A binder for this site on the bromodomain of Schizosaccharomyces pombe protein C631.02 faced a problem of mixed chemistry. The helices there offered tyrosine rings and nonpolar side chains along with a charged glutamate and lysine, while a neighboring loop of small residues offered little besides backbone. The structures and outcomes described here were all computed, and none was measured.

The target sequence was: RKDAAEMKFCQSVLKELLKKQHEAYAYPFYKPVNPTACGCPDYFKVIKHPMDLGTMQNKLNHNEYASMKAFEADMVLMFKNCYKFNSAGTPVHLMGKKLESIFQKLWANK

The starting design, a 93-residue minibinder, was: MIKSKKARRYAKKIKSKLREKETFKKFKKQFPKAELFYEFAKNLPPENIKKFLRFLLSIILDDEDADEAVEAMNNEDALETIKQLQDLALELS

Predicted starting complex, target first:
């Protein structure tokens, strides 16, 4: 099946982004933002559609992506949320830019 | 102050490398708001302080040296190293 090969590629992308070598800039994206834990109580007022790598992994595990384009859309959403909530030049914004550059390099090989 | 002798040696190496003209140029381009480092790090959960330092070191040291430097530090030494990097980056600006 063509979509099985697509989902295998998507899994390989997530597996790479979750490797220890990326942890220094990837860790803010491992789990859903918890506004209480991060001290950002207005997070859900600003971000209407949260997304993170853990949620994407769960969606892959439960066959919730109809296509690799749907997987890409969640990845783009995660970074867009990061840049919307975190001003340019701030630490988490810079971590997001670094992780996104790695994603795009991997995604070019699709 | 940085309490571990090994951590002080790594912190000295880190600052020496940042003073190199080309290293600082790359660091400033990558991290244009150095004034934010220390307060951000102070407010991190303890398990993330060394990860943030590791992120900053990616431009200064190669991967092996950066990993060794962070491993040599407890959180207090890492936080003080982040403050020293902030102060030095602002001095060099």
């Amino acid at each position: 099946r063509k979509d099985a090969a697509e989902m295998k590629f998507c899994q390989s992308v997530l597996k790479e982004l979750l490797k220890k070598q990326h942890e220094a800039y990837a860790y803010p994206f491992y789990k859903p933002v918890n506004p209480t834990a991060c001290g950002c109580p207005d997070y859900f007022k600003v971000i209407k559609h949260p997304m993170d790598l853990g949620t994407m992994q769960n969606k892959l595990n439960h066959n919730e992506y109809a296509s690799m384009k749907a997987f890409e859309a969640d990845m783009v959403l995660m970074f867009k949320n990061c840049y919307k909530f975190n001003s340019a030049g701030t630490p988490v914004h810079l971590m997001g830019k670094k992780l996104e550059s790695i994603f795009q390099k991997l995604w070019a090989n699709k | 102050m940085i309490k571990s002798k090994k951590a002080r040696r790594y912190a000295k190496k880190i600052k020496s490398k940042l003073r190199e003209k080309e290293t600082f140029k790359k660091f400033k381009k990558q991290f244009p708001k150095a004034e934010l480092f220390y307060e951000f790090a102070k407010n991190l959960p303890p398990e993330n302080i060394k990860k943030f330092l590791r992120f900053l070191l990616s431009i200064i040291l190669d991967d092996e040296d950066a990993d060794e430097a962070v491993e040599a530090m407890n959180n207090e030494d890492a936080l003080e190293t982040i403050k020293q990097l902030q102060d030095l980056a602002l001095e060099l600006s």

In the starting model, the binder's fourth helix laid F55 against target A24, Y25, L94, M95 and K98, and F52 against P91 and M95. Along the same helix, N48 met target Y27, R54 met A24, and K51 lay on Y27 and E23, forming a salt bridge with the latter. From the third helix, F40 covered target P91, V92 and M95, and L36 touched T90. In the preceding binder loop, F31 rested on target L94, while K33 lay against G89 and hydrogen-bonded to the backbone of A88. This design was the first template, meaning the best design so far, from which each variant was made and against which it was judged.

The first variant, K33E/F55V, was strongly disfavored by the calculation. It could not be placed on the target with confidence, so its new contacts were unknown. Glutamate reversed the charge of the residue that had bonded to target A88, and valine was probably too short to span from Y25 to M95 as the phenyl ring had. Either mutation could have been responsible.

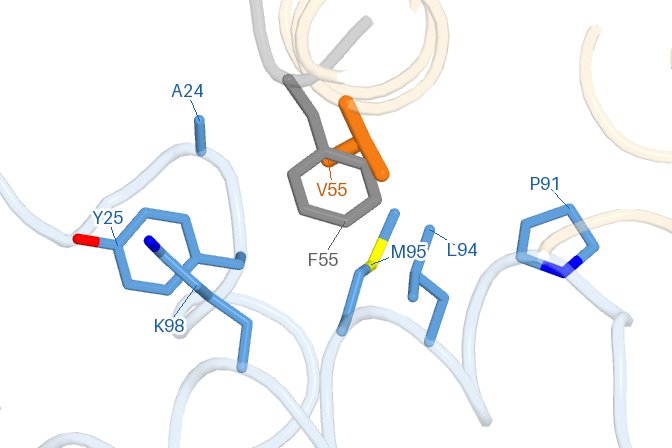
F55V is shown with target A24, Y25, L94, M95 and K98, with the old side chain in gray, the new one in orange and the target residues in blue. Dashes in these pictures mark polar contacts in a single prediction; some don't hold up in repeat predictions, and the text doesn't count them.

With L36V/F55G, predicted affinity fell steeply, and no reliable binding mode emerged. Valine shortened the side chain that had touched target T90. Glycine removed the ring at position 55 altogether and, being flexible, may also have loosened the fourth helix.

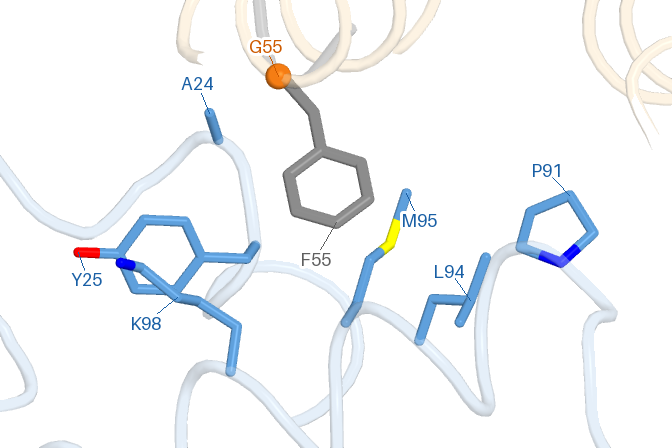
F55G, laid onto the template's pose, is shown with target A24, Y25, L94, M95 and K98.

K33T/K51F came out about level with the template, which was kept. T33 still lay against target G89 and now hydrogen-bonded to its backbone instead of that of A88. F51 kept the packing on target E23 and Y27 but could not form the salt bridge, and binder F31 lost its contact with L94. Neither lysine therefore seemed essential, although a gain at one position could have hidden a loss at the other.

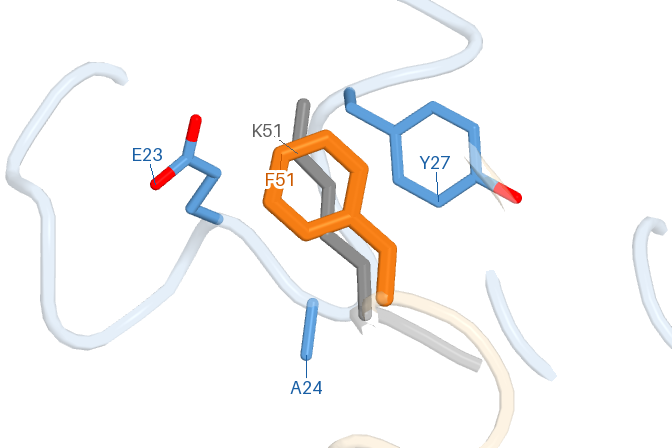
K51F is shown beside target E23, A24 and Y27.

F40I/F55W finished far behind in the prediction, with no dependable model of the complex. Both replacements were hydrophobic, so shape seemed the likelier difficulty. Isoleucine lacked the flat face that F40 had presented to target P91, V92 and M95, and tryptophan may have needed more room than F55 had occupied.

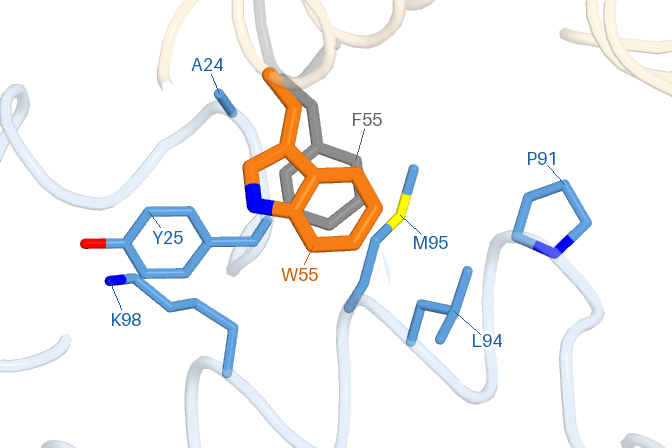
F55W, superimposed on the template's pose, is shown with target A24, Y25, L94, M95 and K98.

P32T/L36N left predicted affinity essentially unchanged and was not carried forward. Threonine at position 32 only grazed target G89, as the proline had. The polar N36 gave up the leucine's contact with target T90 and found no steady partner, which suggested that this contact had contributed little.

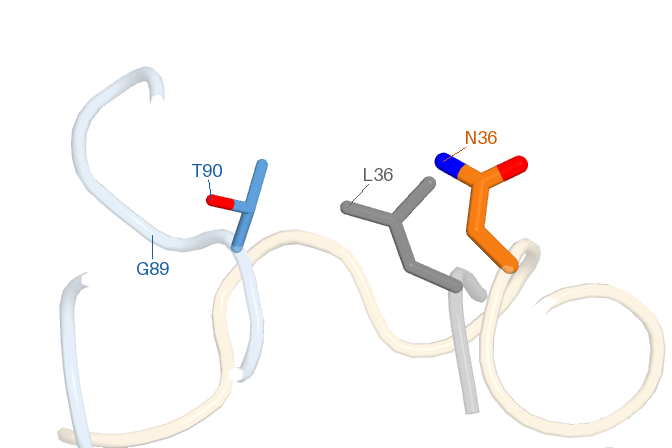
L36N is shown near target G89 and T90.

Q30D/F40Q was expected to hurt badly, and the variant's position on the target was left uncertain. Binder Q30 had only brushed target L94, whereas F40 had covered P91, V92 and M95. A polar amide would be a poor partner for those nonpolar side chains, making F40Q the more plausible cause, though the new charge at position 30 was not tested separately.

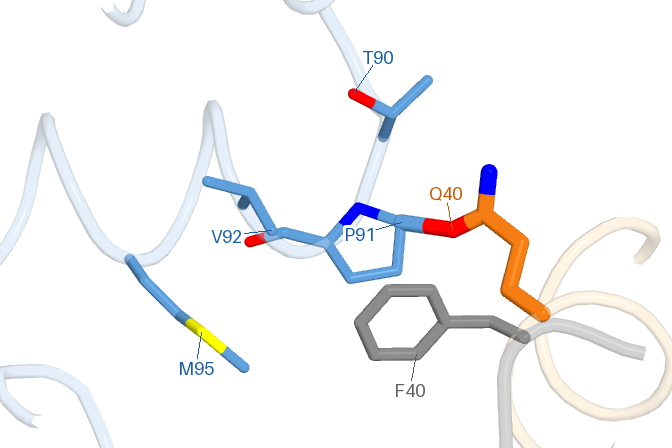
F40Q is shown with target T90, P91, V92 and M95.

The calculation disfavored Q30V/F55Y, though less severely. No trustworthy pose showed what became of the glancing contact between position 30 and target L94, or of the packing around F55. Tyrosine added only a hydroxyl, but burying that group without a hydrogen-bond partner could have been costly.

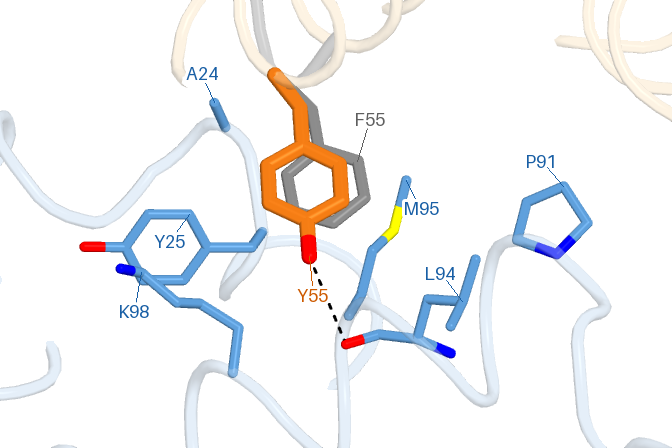
F55Y is shown among target A24, Y25, L94, M95 and K98.

For F40M/R54L, predicted affinity dropped sharply, and the complex could not be modelled confidently. Methionine kept position 40 nonpolar, but its flexible chain may have been a poor substitute for a rigid ring against target P91. Leucine removed the charge and reach of the arginine that had touched target A24, and the two effects could not be separated.

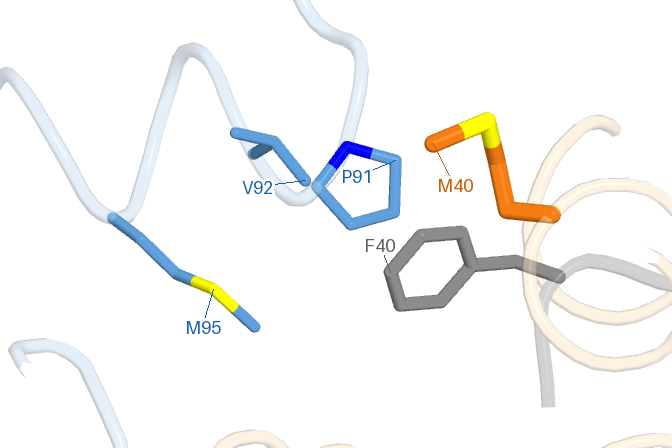
F40M is shown with target P91, V92 and M95.

F52A/F55Y came out far behind the template in the prediction and yielded no convincing pose. Both original rings had touched target M95, and alanine left only a methyl group where F52 had also met P91. The loss was larger than with Q30V/F55Y, consistent with a contribution from F52 itself.

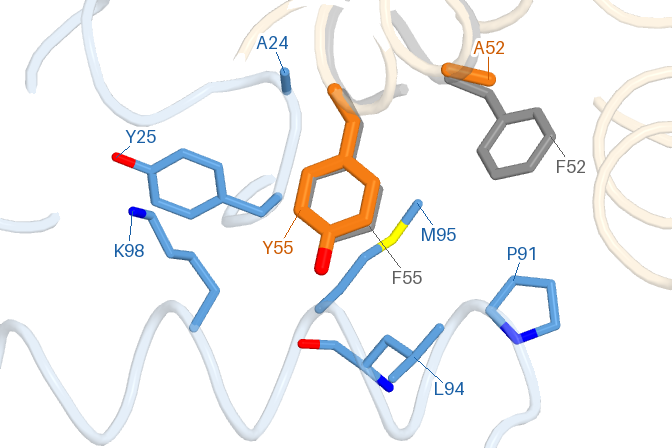
F55Y and F52A are shown with target A24, Y25, P91, L94, M95 and K98.

P32T/F55W was heavily disfavored by the calculation, which left the binding geometry unresolved. P32T, at the fringe of the interface near target G89, had been tolerated alongside L36N. Suspicion therefore fell on the tryptophan, whose larger ring system may not have fitted between target Y25, L94 and M95.

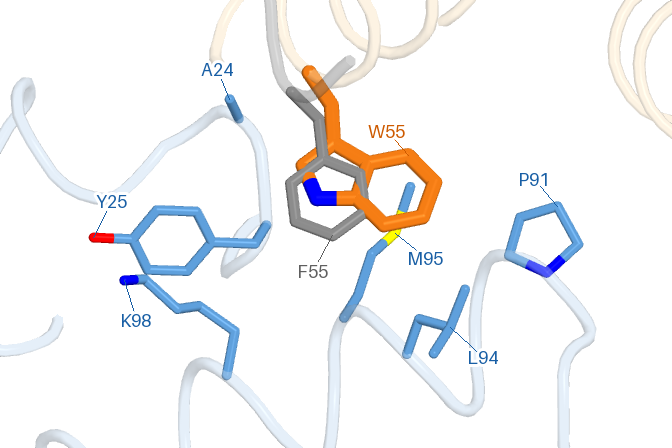
F55W is shown with target A24, Y25, L94, M95 and K98.

F40L/N48I brought a large fall in predicted affinity, without a credible placement on the target. Leucine might have been too small to reproduce the ring's coverage of target P91, V92 and M95. Isoleucine also put a branched, nonpolar group where N48 had met target Y27, so the cause remained ambiguous.

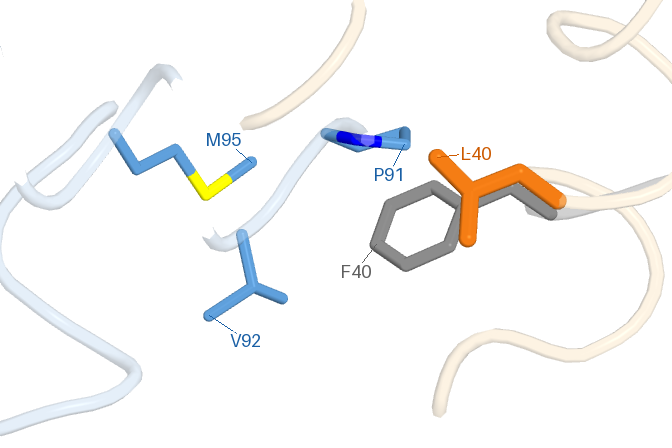
F40L, overlaid on the template's pose, is shown with target P91, V92 and M95.

A34P/E64D was strongly favored by the calculation and became the new template. Neither position made steady contact with the target before or after mutation, so the contacts did not explain the gain. Position 34 lay at the start of the third helix, where proline is often well accommodated, and it may have steadied the junction with the loop carrying binder F31 and K33. That was conjecture, however, and the shorter acidic side chain in the fifth helix could also have mattered.

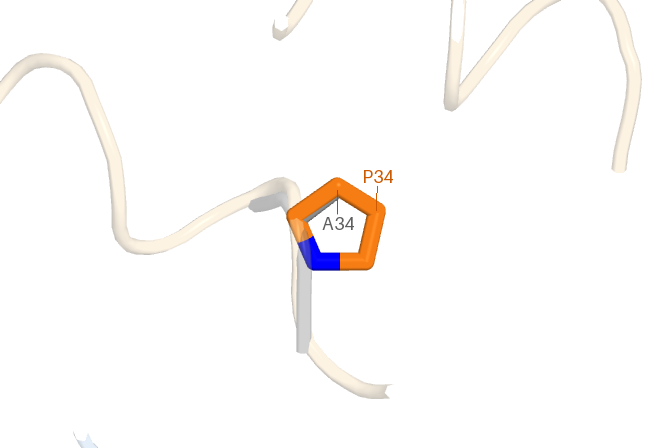
A34P is shown on the binder, with no target residue close enough to be drawn.

On this template, N48L/F52W lowered predicted affinity substantially. L48 still touched target Y27, W52 still lay on P91 and M95, and binder P32 even gained a contact with G89, so the contacts gave no clear reason for the loss. The bulkier tryptophan may have fitted the same partners less comfortably, or the asparagine may have served a role that leucine could not.

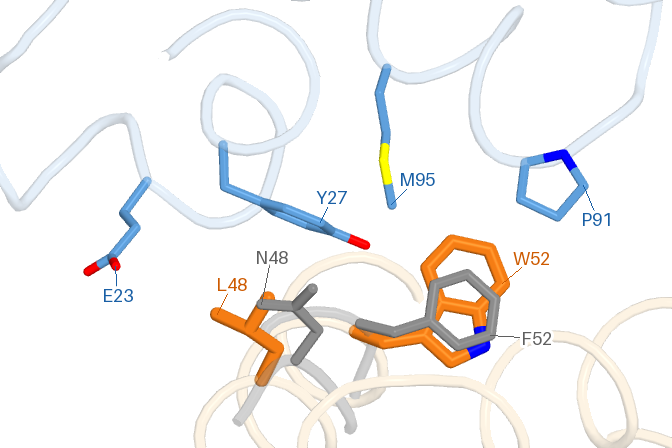
F52W and N48L are shown with target E23, Y27, P91 and M95.

F40A/F52V was expected to hurt greatly, and no well-defined complex was obtained. The two phenylalanines had converged on target P91 and M95 from different helices. Shrinking both probably left that nonpolar surface poorly covered and may have disturbed the binder's own packing.

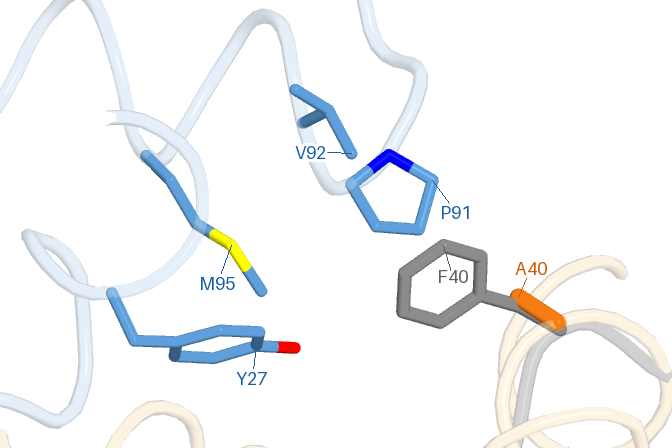
F40A, laid onto the template's pose, is shown with target Y27, P91, V92 and M95.

K25E/F55Y trailed the template by a wide margin in the prediction. Binder position 25, in the second helix, had no steady target contact as either lysine or glutamate. Y55 kept target A24, Y25 and M95 but lost L94 and K98, and binder F40 lost its contact with M95. This suggested that accommodating the hydroxyl shifted the ring and unsettled nearby packing, although an indirect effect of the charge reversal could not be excluded.

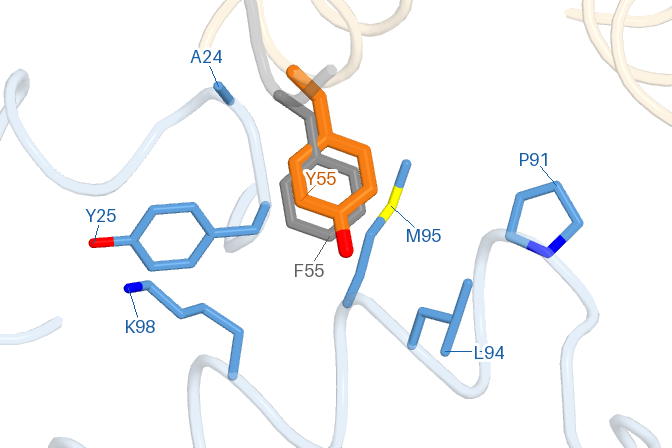
F55Y is shown with target A24, Y25, L94, M95 and K98.

Predicted affinity fell a long way with F40V/F52V, and the binder's placement was again uncertain. Valine offered more nonpolar surface at position 40 than alanine had, but did not rescue the pair. Short, branched side chains presumably could not reach across target P91 and M95 as the rings had.

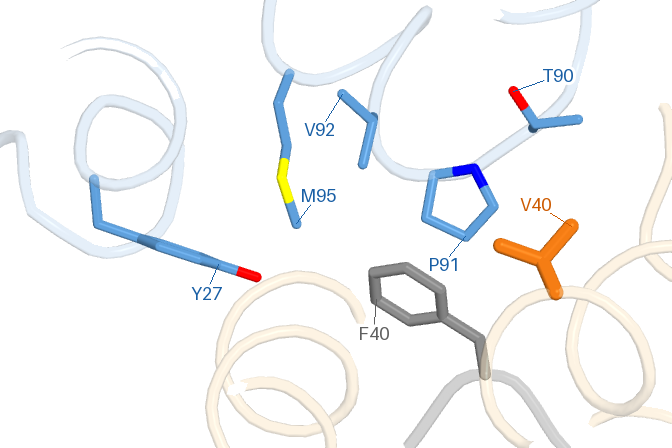
F40V is shown with target Y27, T90, P91, V92 and M95.

K33M/P45Q came out ahead in the prediction and became the template. M33 stayed against target G89 but gave up the hydrogen bond to A88. In the loop before the fourth helix, where P45 had made no steady contact, the amide of Q45 hydrogen-bonded to the backbone of target A37. Binder L36 also extended its packing to target P91. The new bond and added packing plausibly outweighed the lost bond, but neither mutation was tested alone.

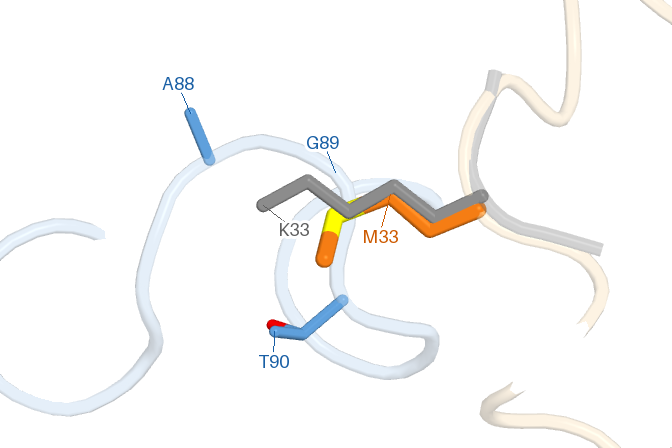
K33M is shown beside target A88, G89 and T90.

The best design overall thus carried K33M/A34P/P45Q/E64D and stood far ahead of the starting design in the prediction, with a confidently modelled interface. Its sequence was: MIKSKKARRYAKKIKSKLREKETFKKFKKQFPMPELFYEFAKNLQPENIKKFLRFLLSIILDDDDADEAVEAMNNEDALETIKQLQDLALELS

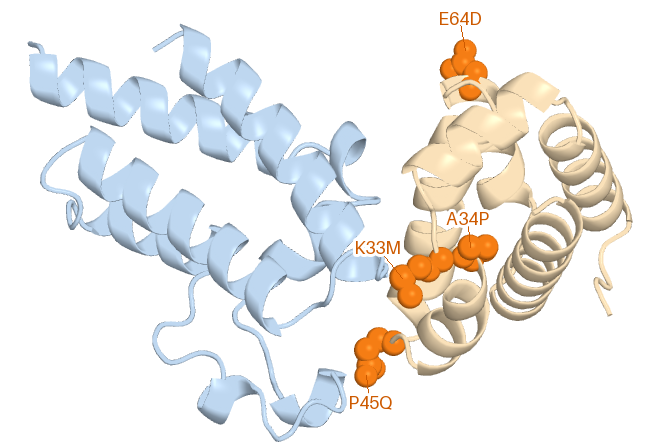
The final complex is shown with the target in pale blue, the binder in pale orange and the side chains that differ from the start as orange spheres.

Taken together, the predictions favored a binder that presented phenylalanines at positions 40, 52 and 55 around target M95, with F40 and F52 covering P91, and F55 reaching from A24 and Y25 to L94 and K98. Every variant that altered one of these rings was disfavored, whether the replacement was smaller, aliphatic, polar or a larger aromatic. Because the mutations always came in pairs, this was an inference from a consistent pattern, best supported at positions 40 and 55. Binder N48 and R54 were changed only together with a ring, so their own requirements remained unknown.

The rim was more permissive, since variants lacking the L36 contact or the salt bridge from K51 to target E23 held level. The favored combinations were proline at the start of the third helix with aspartate at position 64, and methionine against target G89 with a glutamine able to hydrogen-bond to the backbone of A37. For this target, the calculations favored seeking gains in the loops and supporting scaffold while avoiding any change in the size, shape or polarity of the central phenylalanines.